Tuning a nanobody against an archaeal UPF0033 protein

The target was a small UPF0033 domain-containing protein from a Euryarchaeota archaeon. The site lay across a helical stretch, neighbouring strands and nearby loops, where hydrophobic side chains sat among many acidic ones. Every structure and binding outcome here was computed, and none was measured.

The target sequence: MAAPHSQVLDVLGTYCPVPVIETRRVIRGLSEPLELKLLTDDPETLHDIPALLERTGGKVLSVEDHEPGGWCLTLRLEPQKSA

The starting nanobody: QVQLQESGGGLVQAGGSLRLSCAASGSTSRIIYMGWYRQAPGKEREFVAGITVQDLPRYADSVKGRFTISRDNAKNTVYLQMNSLKPEDTAVYYCAVADASSRRGRFTSPEFYNYWGQGTQVTVSS

A model of the two together, with the target as the first chain:
């Protein structure tokens, strides 16, 4: 089932490496580019997600405060070619 | 373990411009956010502008359109270009940095930042 072009991944309350693992899992499942809103309250994620996207061809489009707490990162994710 | 050095403050007439610089040194590899706060006499320290290491800026409403934050990744330096200065911009301006070990919090909350500069005075005369 193809996902919509935009979706939310809620990893509030988790710690490294959970936010990165879950984001990588989304990337691995893509057949087309996706805009993903990642909700995290772990500062390590603000360091680790950009690194993941650099390796996988994606881009951080925005980083905003999230009203209950934490941050909302808007990400452009790209499908990966099979090795 | 991050040291911050601000420069560029001074006295300027209303309507004028100043450019502040903040150079980060030491253990800079895990920096996630850099910003500027200011504190006028008798007031609480307030957020002015901040920028992610992906160059995504954020501004306080009171400075939006007049101030521009930028950074030089190679030098671990953040800049604040302040145009159309007003007497109410008079304050000590502080550079602030959060790294990946910072507290959970908002970019606009001072407790998020784990390193602070000593501050540089900006005085805007009418």
């Amino acid at each position: 089932m193809a996902a919509p072009h935009s979706q939310v991944l809620d990893v509030l309350g988790t710690y490294c490496p959970v936010p990165v693992i879950e984001t990588r899992r989304v990337i691995r499942g893509l057949s087309e580019p996706l805009e993903l809103k990642l909700l995290t309250d772990d500062p390590e994620t603000l360091h680790d997600i950009p690194a993941l996207l650099e390796r996988t061809g994606g881009k951080v489009l925005s980083v905003e405060d999230h009203e209950p707490g934490g941050w909302c990162l808007t990400l452009r994710l790209e499908p990966q070619k099979s090795a | 373990q991050v040291q911050l050095q601000e420069s560029g403050g001074g006295l300027v007439q209303a309507g004028g411009s100043l450019r502040l610089s903040c150079a980060a040194s030491g253990s800079t590899s895990r920096i996630i956010y850099m910003g500027w706060y200011r504190q006028a006499p008798g007031k609480e320290r307030e957020f002015v502008a901040g920028i992610t290491v992906q160059d995504l800026p954020r501004y306080a409403d009171s400075v939006k359109g007049r101030f521009t934050i930028s950074r030089d990744n190679a030098k671990n330096t953040v800049y604040l270009q302040m145009n159309s200065l007003k007497p109410e911009d008079t304050a000590v301006y502080y550079c602030a940095v959060a790294d990946a070990s910072s507290r959970r919090g908002r970019f606009t909350s001072p407790e998020f930042y784990n390193y602070w500069g000593q501050g540089t005075q900006v005085t805007v005369s009418s």

Residues are numbered sequentially along each chain, with no antibody numbering scheme. At the start, the nanobody's CDR1 loop faced the target's helix around E44, L46 and H47. CDR2 lay along the strand from V60 to D65, and CDR3 reached across to D41, E67 and W71. Each step changed the best design so far, called the parent, and was compared with it.

The first step was S102→V in CDR3, and the predicted verdict was reduced binding. The serine had only grazed the target's P43, and with valine the model could not place the nanobody confidently. A branched, greasy side chain may have fitted poorly where a small polar one had sat, though so faint a contact explained little. The starting design remained the parent.

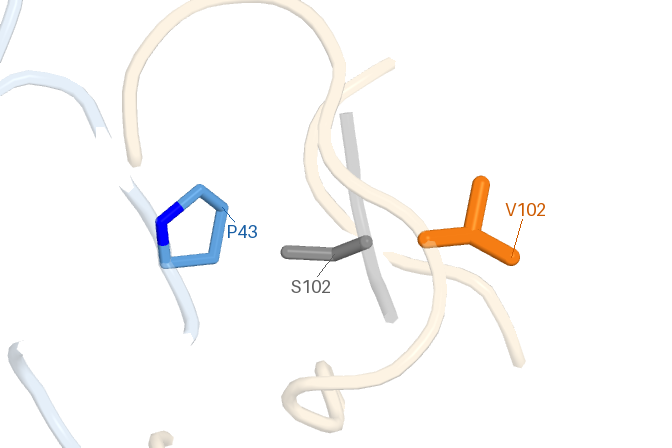
S102→V laid onto the parent's pose near the target's P43, with the old side chain in gray, the new one in orange and target residues in blue. In every panel, a dashed line is a polar contact in that particular model; the discussion ignores those that don't recur across predictions.

Once V53→P in CDR2 and G105→E in CDR3 were made together, the nanobody was expected to grip the target more tightly than the parent did. Position 53 had no stable contact before or after. G105 had made a backbone hydrogen bond to the target's W71, which E105 only brushed. Elsewhere, the nanobody's R30 gained packing against H47, and its F107 against E64. Proline and the loss of a glycine both restrict a backbone, so the loops may have settled more favourably, but neither change could be credited alone. Both were carried forward.

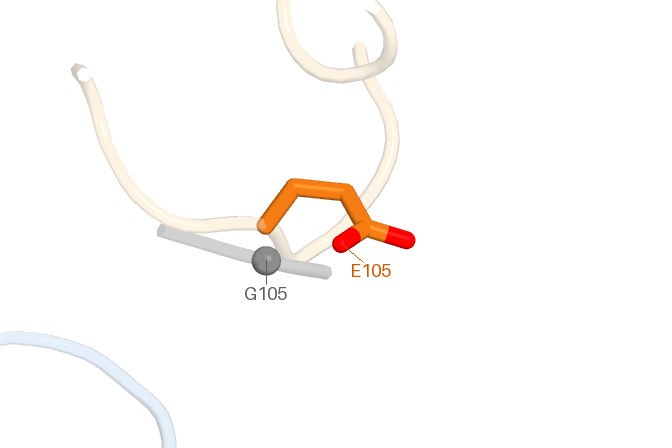
G105→E, with no target residue close enough to be drawn.

The model said T52→M in CDR2 weakened the interface. Methionine rested against the target's V63 just as threonine had, but the nanobody's F107 lost its contact with E64. The longer side chain may have crowded its neighbours without offering anything new. Threonine stayed.

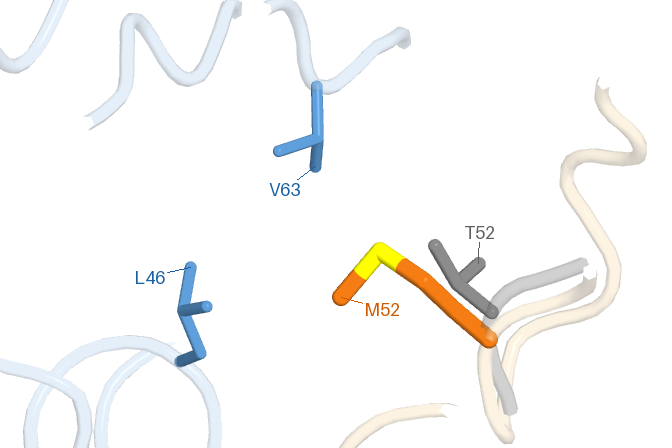
T52→M beside the target's L46 and V63.

For R58→Y in CDR2, the computed verdict was reduced binding. Arginine had formed a salt bridge with the target's E64 and a hydrogen bond to the backbone of V63, whereas tyrosine made no lasting contact. This acidic strand probably suited a long, positively charged side chain better than a neutral ring. Arginine was retained.

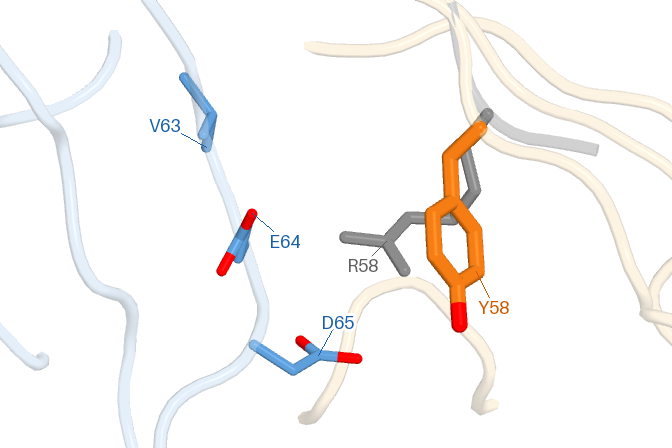
R58→Y beside the target's V63, E64 and D65.

With F107→L in CDR3, the nanobody was predicted to hold the target more tightly than the parent did. Phenylalanine had lain against the target's L46, V63, E64, D65 and W71, with a backbone hydrogen bond to D65. Leucine gave up L46 but kept the rest, and the nanobody's E105 gained a backbone hydrogen bond to W71. The smaller hydrophobic side chain may have let the loop sit more snugly, even while touching less itself. This design became the parent.

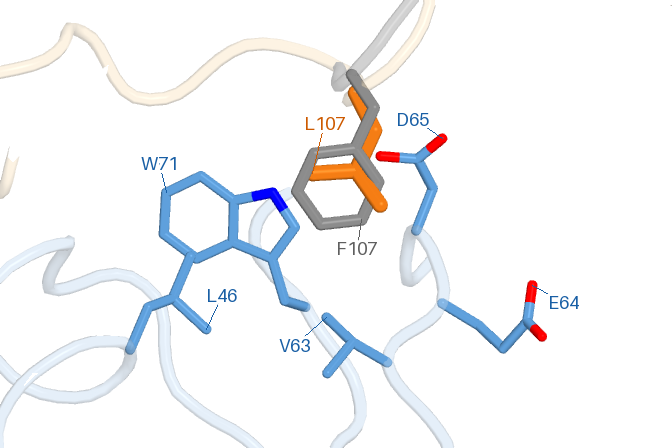
F107→L among the target's L46, V63, E64, D65 and W71.

According to the model, I32→M in CDR1 greatly weakened the interface. Isoleucine had nestled against L46 and H47 on the target's helix, and the methionine variant had no reliable docked position. Both side chains are hydrophobic, which suggested that the compact, branched shape of isoleucine mattered too. The change was dropped.

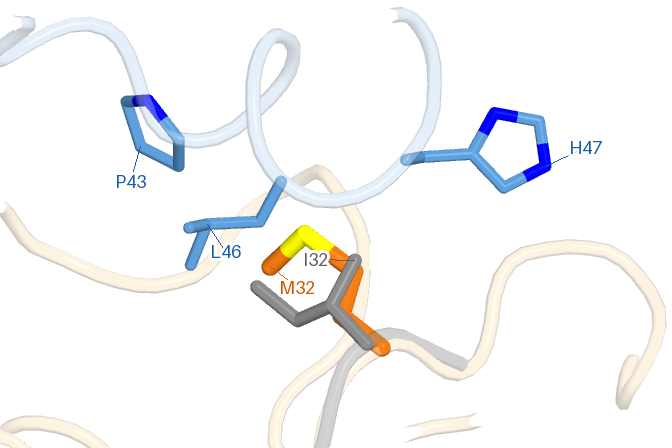
I32→M near the target's P43, L46 and H47.

The next step paired L56→P in CDR2 with L107→F in CDR3, and the predicted verdict was sharply reduced binding. L56 had covered the target's V60, L61 and S62, while L107 had occupied the patch around V63 and W71. With both replaced, the model found no convincing complex. Restoring phenylalanine undid an earlier gain, but the otherwise identical design with L56 and F107 had docked, which pointed to proline for the lost pose. It probably could not reach across the strand as leucine did, and may have bent the loop. Neither change was kept.

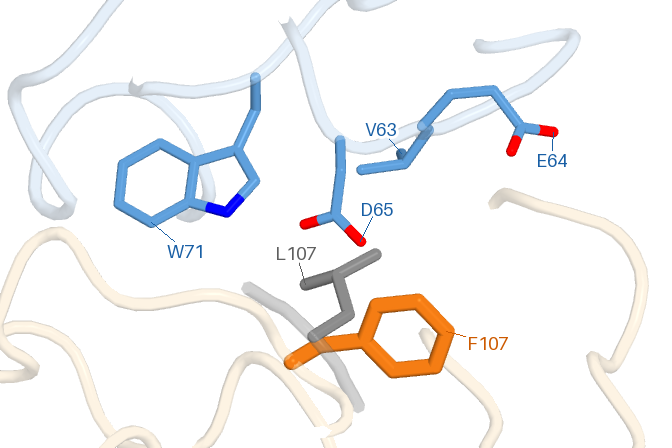
L107→F laid onto the parent's pose, with the target's V63, E64, D65 and W71.

Once S29→T in CDR1 and A100→R in CDR3 were made, the expected grip was looser than the parent's. S29 had made a backbone hydrogen bond to the target's H47, which threonine hardly reached. Alanine had simply leaned on the target's E44, while arginine lay against E44 and H47 and formed salt bridges with E44 and D48. That looked attractive, but the nanobody's R30 lost both its bridge to E44 and its packing on H47. The arginines may have competed for the same patch, although the effects of the paired changes could not be separated. The parent stood.

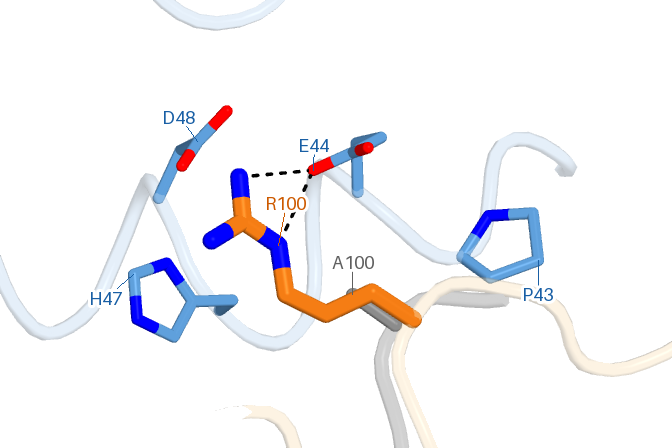
A100→R beside the target's P43, E44, H47 and D48.

The model said R30→N in CDR1 weakened the interface. Arginine had paired its charge with the target's E44 and rested against H47. Asparagine offered a hydrogen bond to H47 instead, apparently a poor trade, since a short, neutral amide cannot supply a salt bridge. R30 stayed in place.

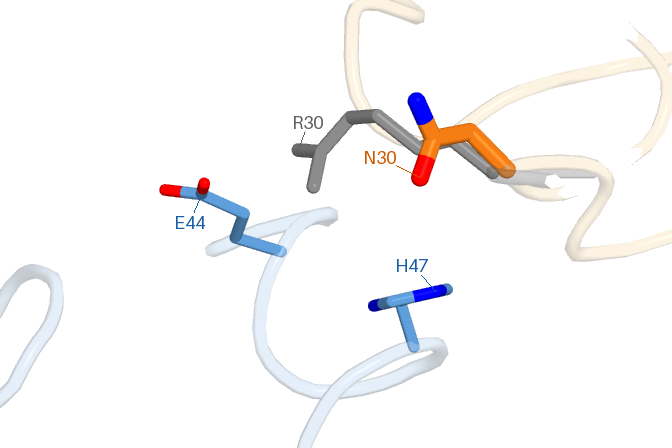
R30→N beside the target's E44 and H47.

The computed verdict on Y33→M in CDR1 was improved binding. Neither side chain touched the target consistently, so the effect was presumably indirect. The nanobody's F112 gained packing on the target's L46, and R58 picked up a hydrogen bond to the V63 backbone, a contact that had come and gone between models. Meanwhile R58 lost a salt bridge with D65, and T52 came away from V63. Swapping a bulky ring for a flexible chain may have let the surrounding loops resettle. M33 was carried forward.

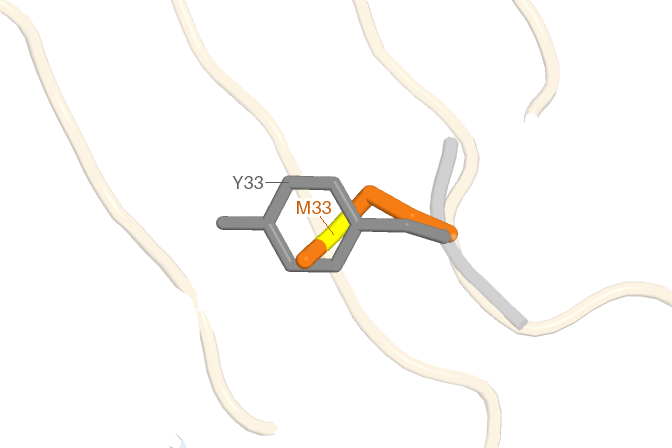
Y33→M, with no target residue near enough to be shown.

After S102→M in CDR3, the nanobody was predicted to grip far more loosely than the parent did. Where serine had skimmed the target's P43, methionine pressed against P43 and W71, and the nanobody's R58 lost its hydrogen bond to V63. Added contact was no benefit here. Taken with the valine result, this suggested that the position favoured something small and polar over a larger hydrophobic group. Serine was retained.

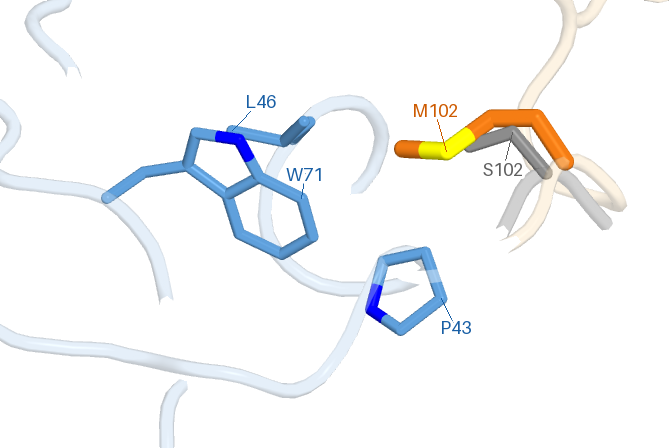
S102→M near the target's P43, L46 and W71.

In the model, R106→P in CDR3 left the interface about as strong as before. Arginine had lain on the target's D65 and formed a salt bridge with E67, while proline only just reached D65. That bridge may have contributed little, as is common for solvent-exposed charge pairs, or a stiffer loop may have made up for its loss. With no clear gain, the parent kept R106.

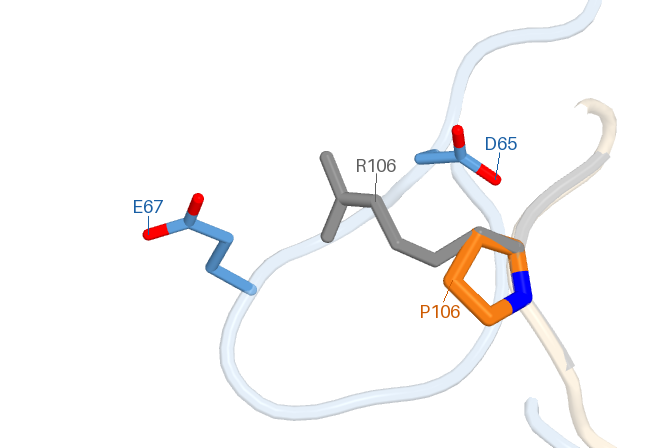
R106→P beside the target's D65 and E67.

For S29→I in CDR1 together with F112→Y in CDR3, the predicted verdict was much poorer binding. S29 had hydrogen bonded through its backbone to the target's H47, and F112 had sat against L46 and W71. The variant could not be docked with confidence. Isoleucine may have crowded the helix, or the tyrosine hydroxyl may have been unwelcome on a hydrophobic patch, but neither change was tested alone. Both were discarded.

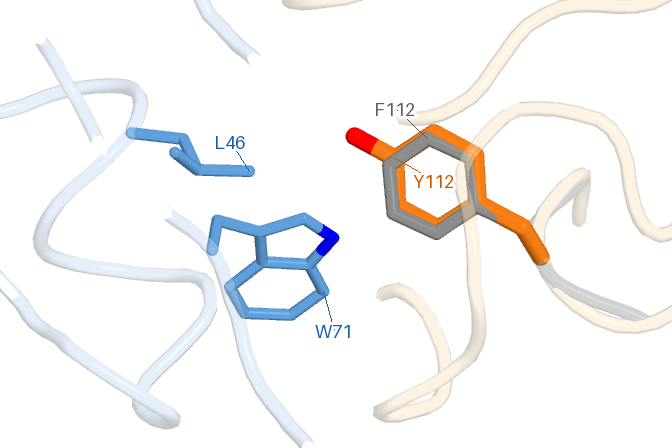
F112→Y laid onto the parent's pose, with the target's L46 and W71.

Once L56→V was made in CDR2, the expected grip was much looser than the parent's. Valine still touched the target's V60, L61 and S62, so the contacts alone did not explain the drop. Being shorter and branched closer to the backbone, it may have filled the space less well. Leucine stayed.

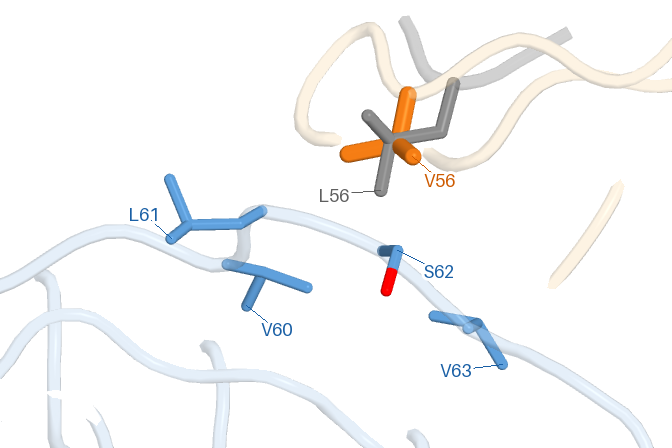
L56→V along the target's V60, L61, S62 and V63.

The model said I32→N in CDR1 with R106→L in CDR3 severely weakened the interface. I32 had packed against the target's L46 and H47, and R106 had engaged D65 and E67, but the variant yielded no trustworthy pose. Earlier steps had shown position 32 to be sensitive and the R106 salt bridge to be dispensable, making a polar amide against L46 the likelier problem. Still, leucine at 106 was never tried alone. The parent was unchanged.

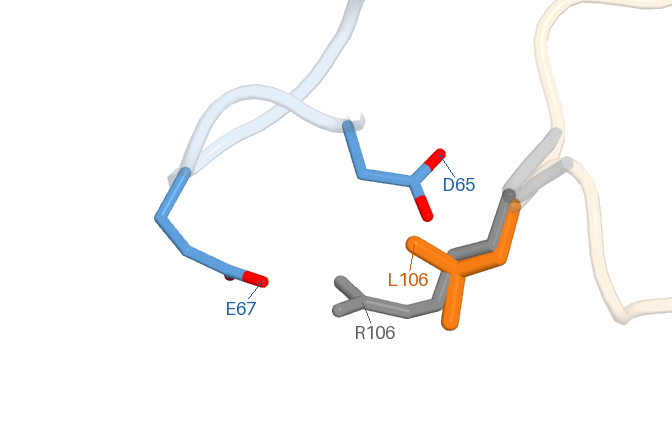
R106→L laid onto the parent's pose, with the target's D65 and E67.

On L56→I in CDR2 combined with L107→R in CDR3, the computed verdict was greatly reduced binding. Isoleucine kept leucine's contacts with the target's V60 and S62 but missed L61. Arginine still lay against V63 and W71, and added a salt bridge with D65 and a hydrogen bond to the V63 backbone, yet lost leucine's packing on E64 and backbone bond to D65. The nanobody's R58 shifted from V63 and E64 to D65, and its R104 left W71 for T14 and D42. A poorer fit at 56, a charge on the hydrophobic patch at 107, or both could have been responsible. Neither change was kept.

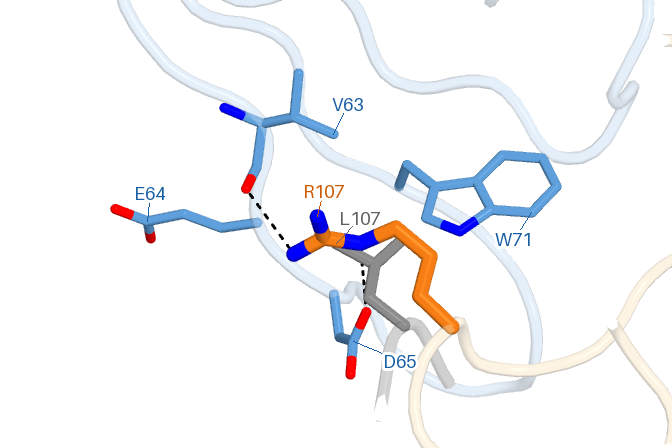
L107→R among the target's V63, E64, D65 and W71.

The best design overall carried Y33→M, V53→P, G105→E and F107→L. It was predicted to bind far better than the starting nanobody, with a confidently modelled interface.

Its sequence: QVQLQESGGGLVQAGGSLRLSCAASGSTSRIIMMGWYRQAPGKEREFVAGITPQDLPRYADSVKGRFTISRDNAKNTVYLQMNSLKPEDTAVYYCAVADASSRRERLTSPEFYNYWGQGTQVTVSS

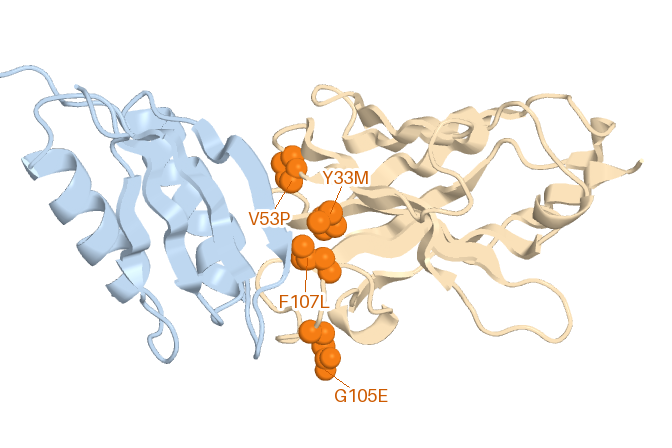
The whole final complex, with the target in pale blue, the nanobody in pale orange and the side chains that differ from the start as orange spheres.

For this target, the predictions favoured closely fitted hydrophobic side chains flanked by positive charges. The nanobody did best with isoleucine at 32 against the target's L46 and H47, leucine at 56 along V60 to S62, and leucine at 107 against V63 and W71, with its backbone bonded to D65. Phenylalanine at 112 also covered L46 and W71, though it was never changed alone. Arginines at 30 and 58 were preferred for the target's E44 and E64. R104 paired with D41 but went untested, and the bridge from R106 to E67 appeared optional. Away from direct packing, the predictions favoured methionine at 33 and the combination of P53 and E105. They argued against larger hydrophobic residues at 52 and 102, against even conservative swaps at 32 and 56, and against adding new contacts at the cost of existing ones.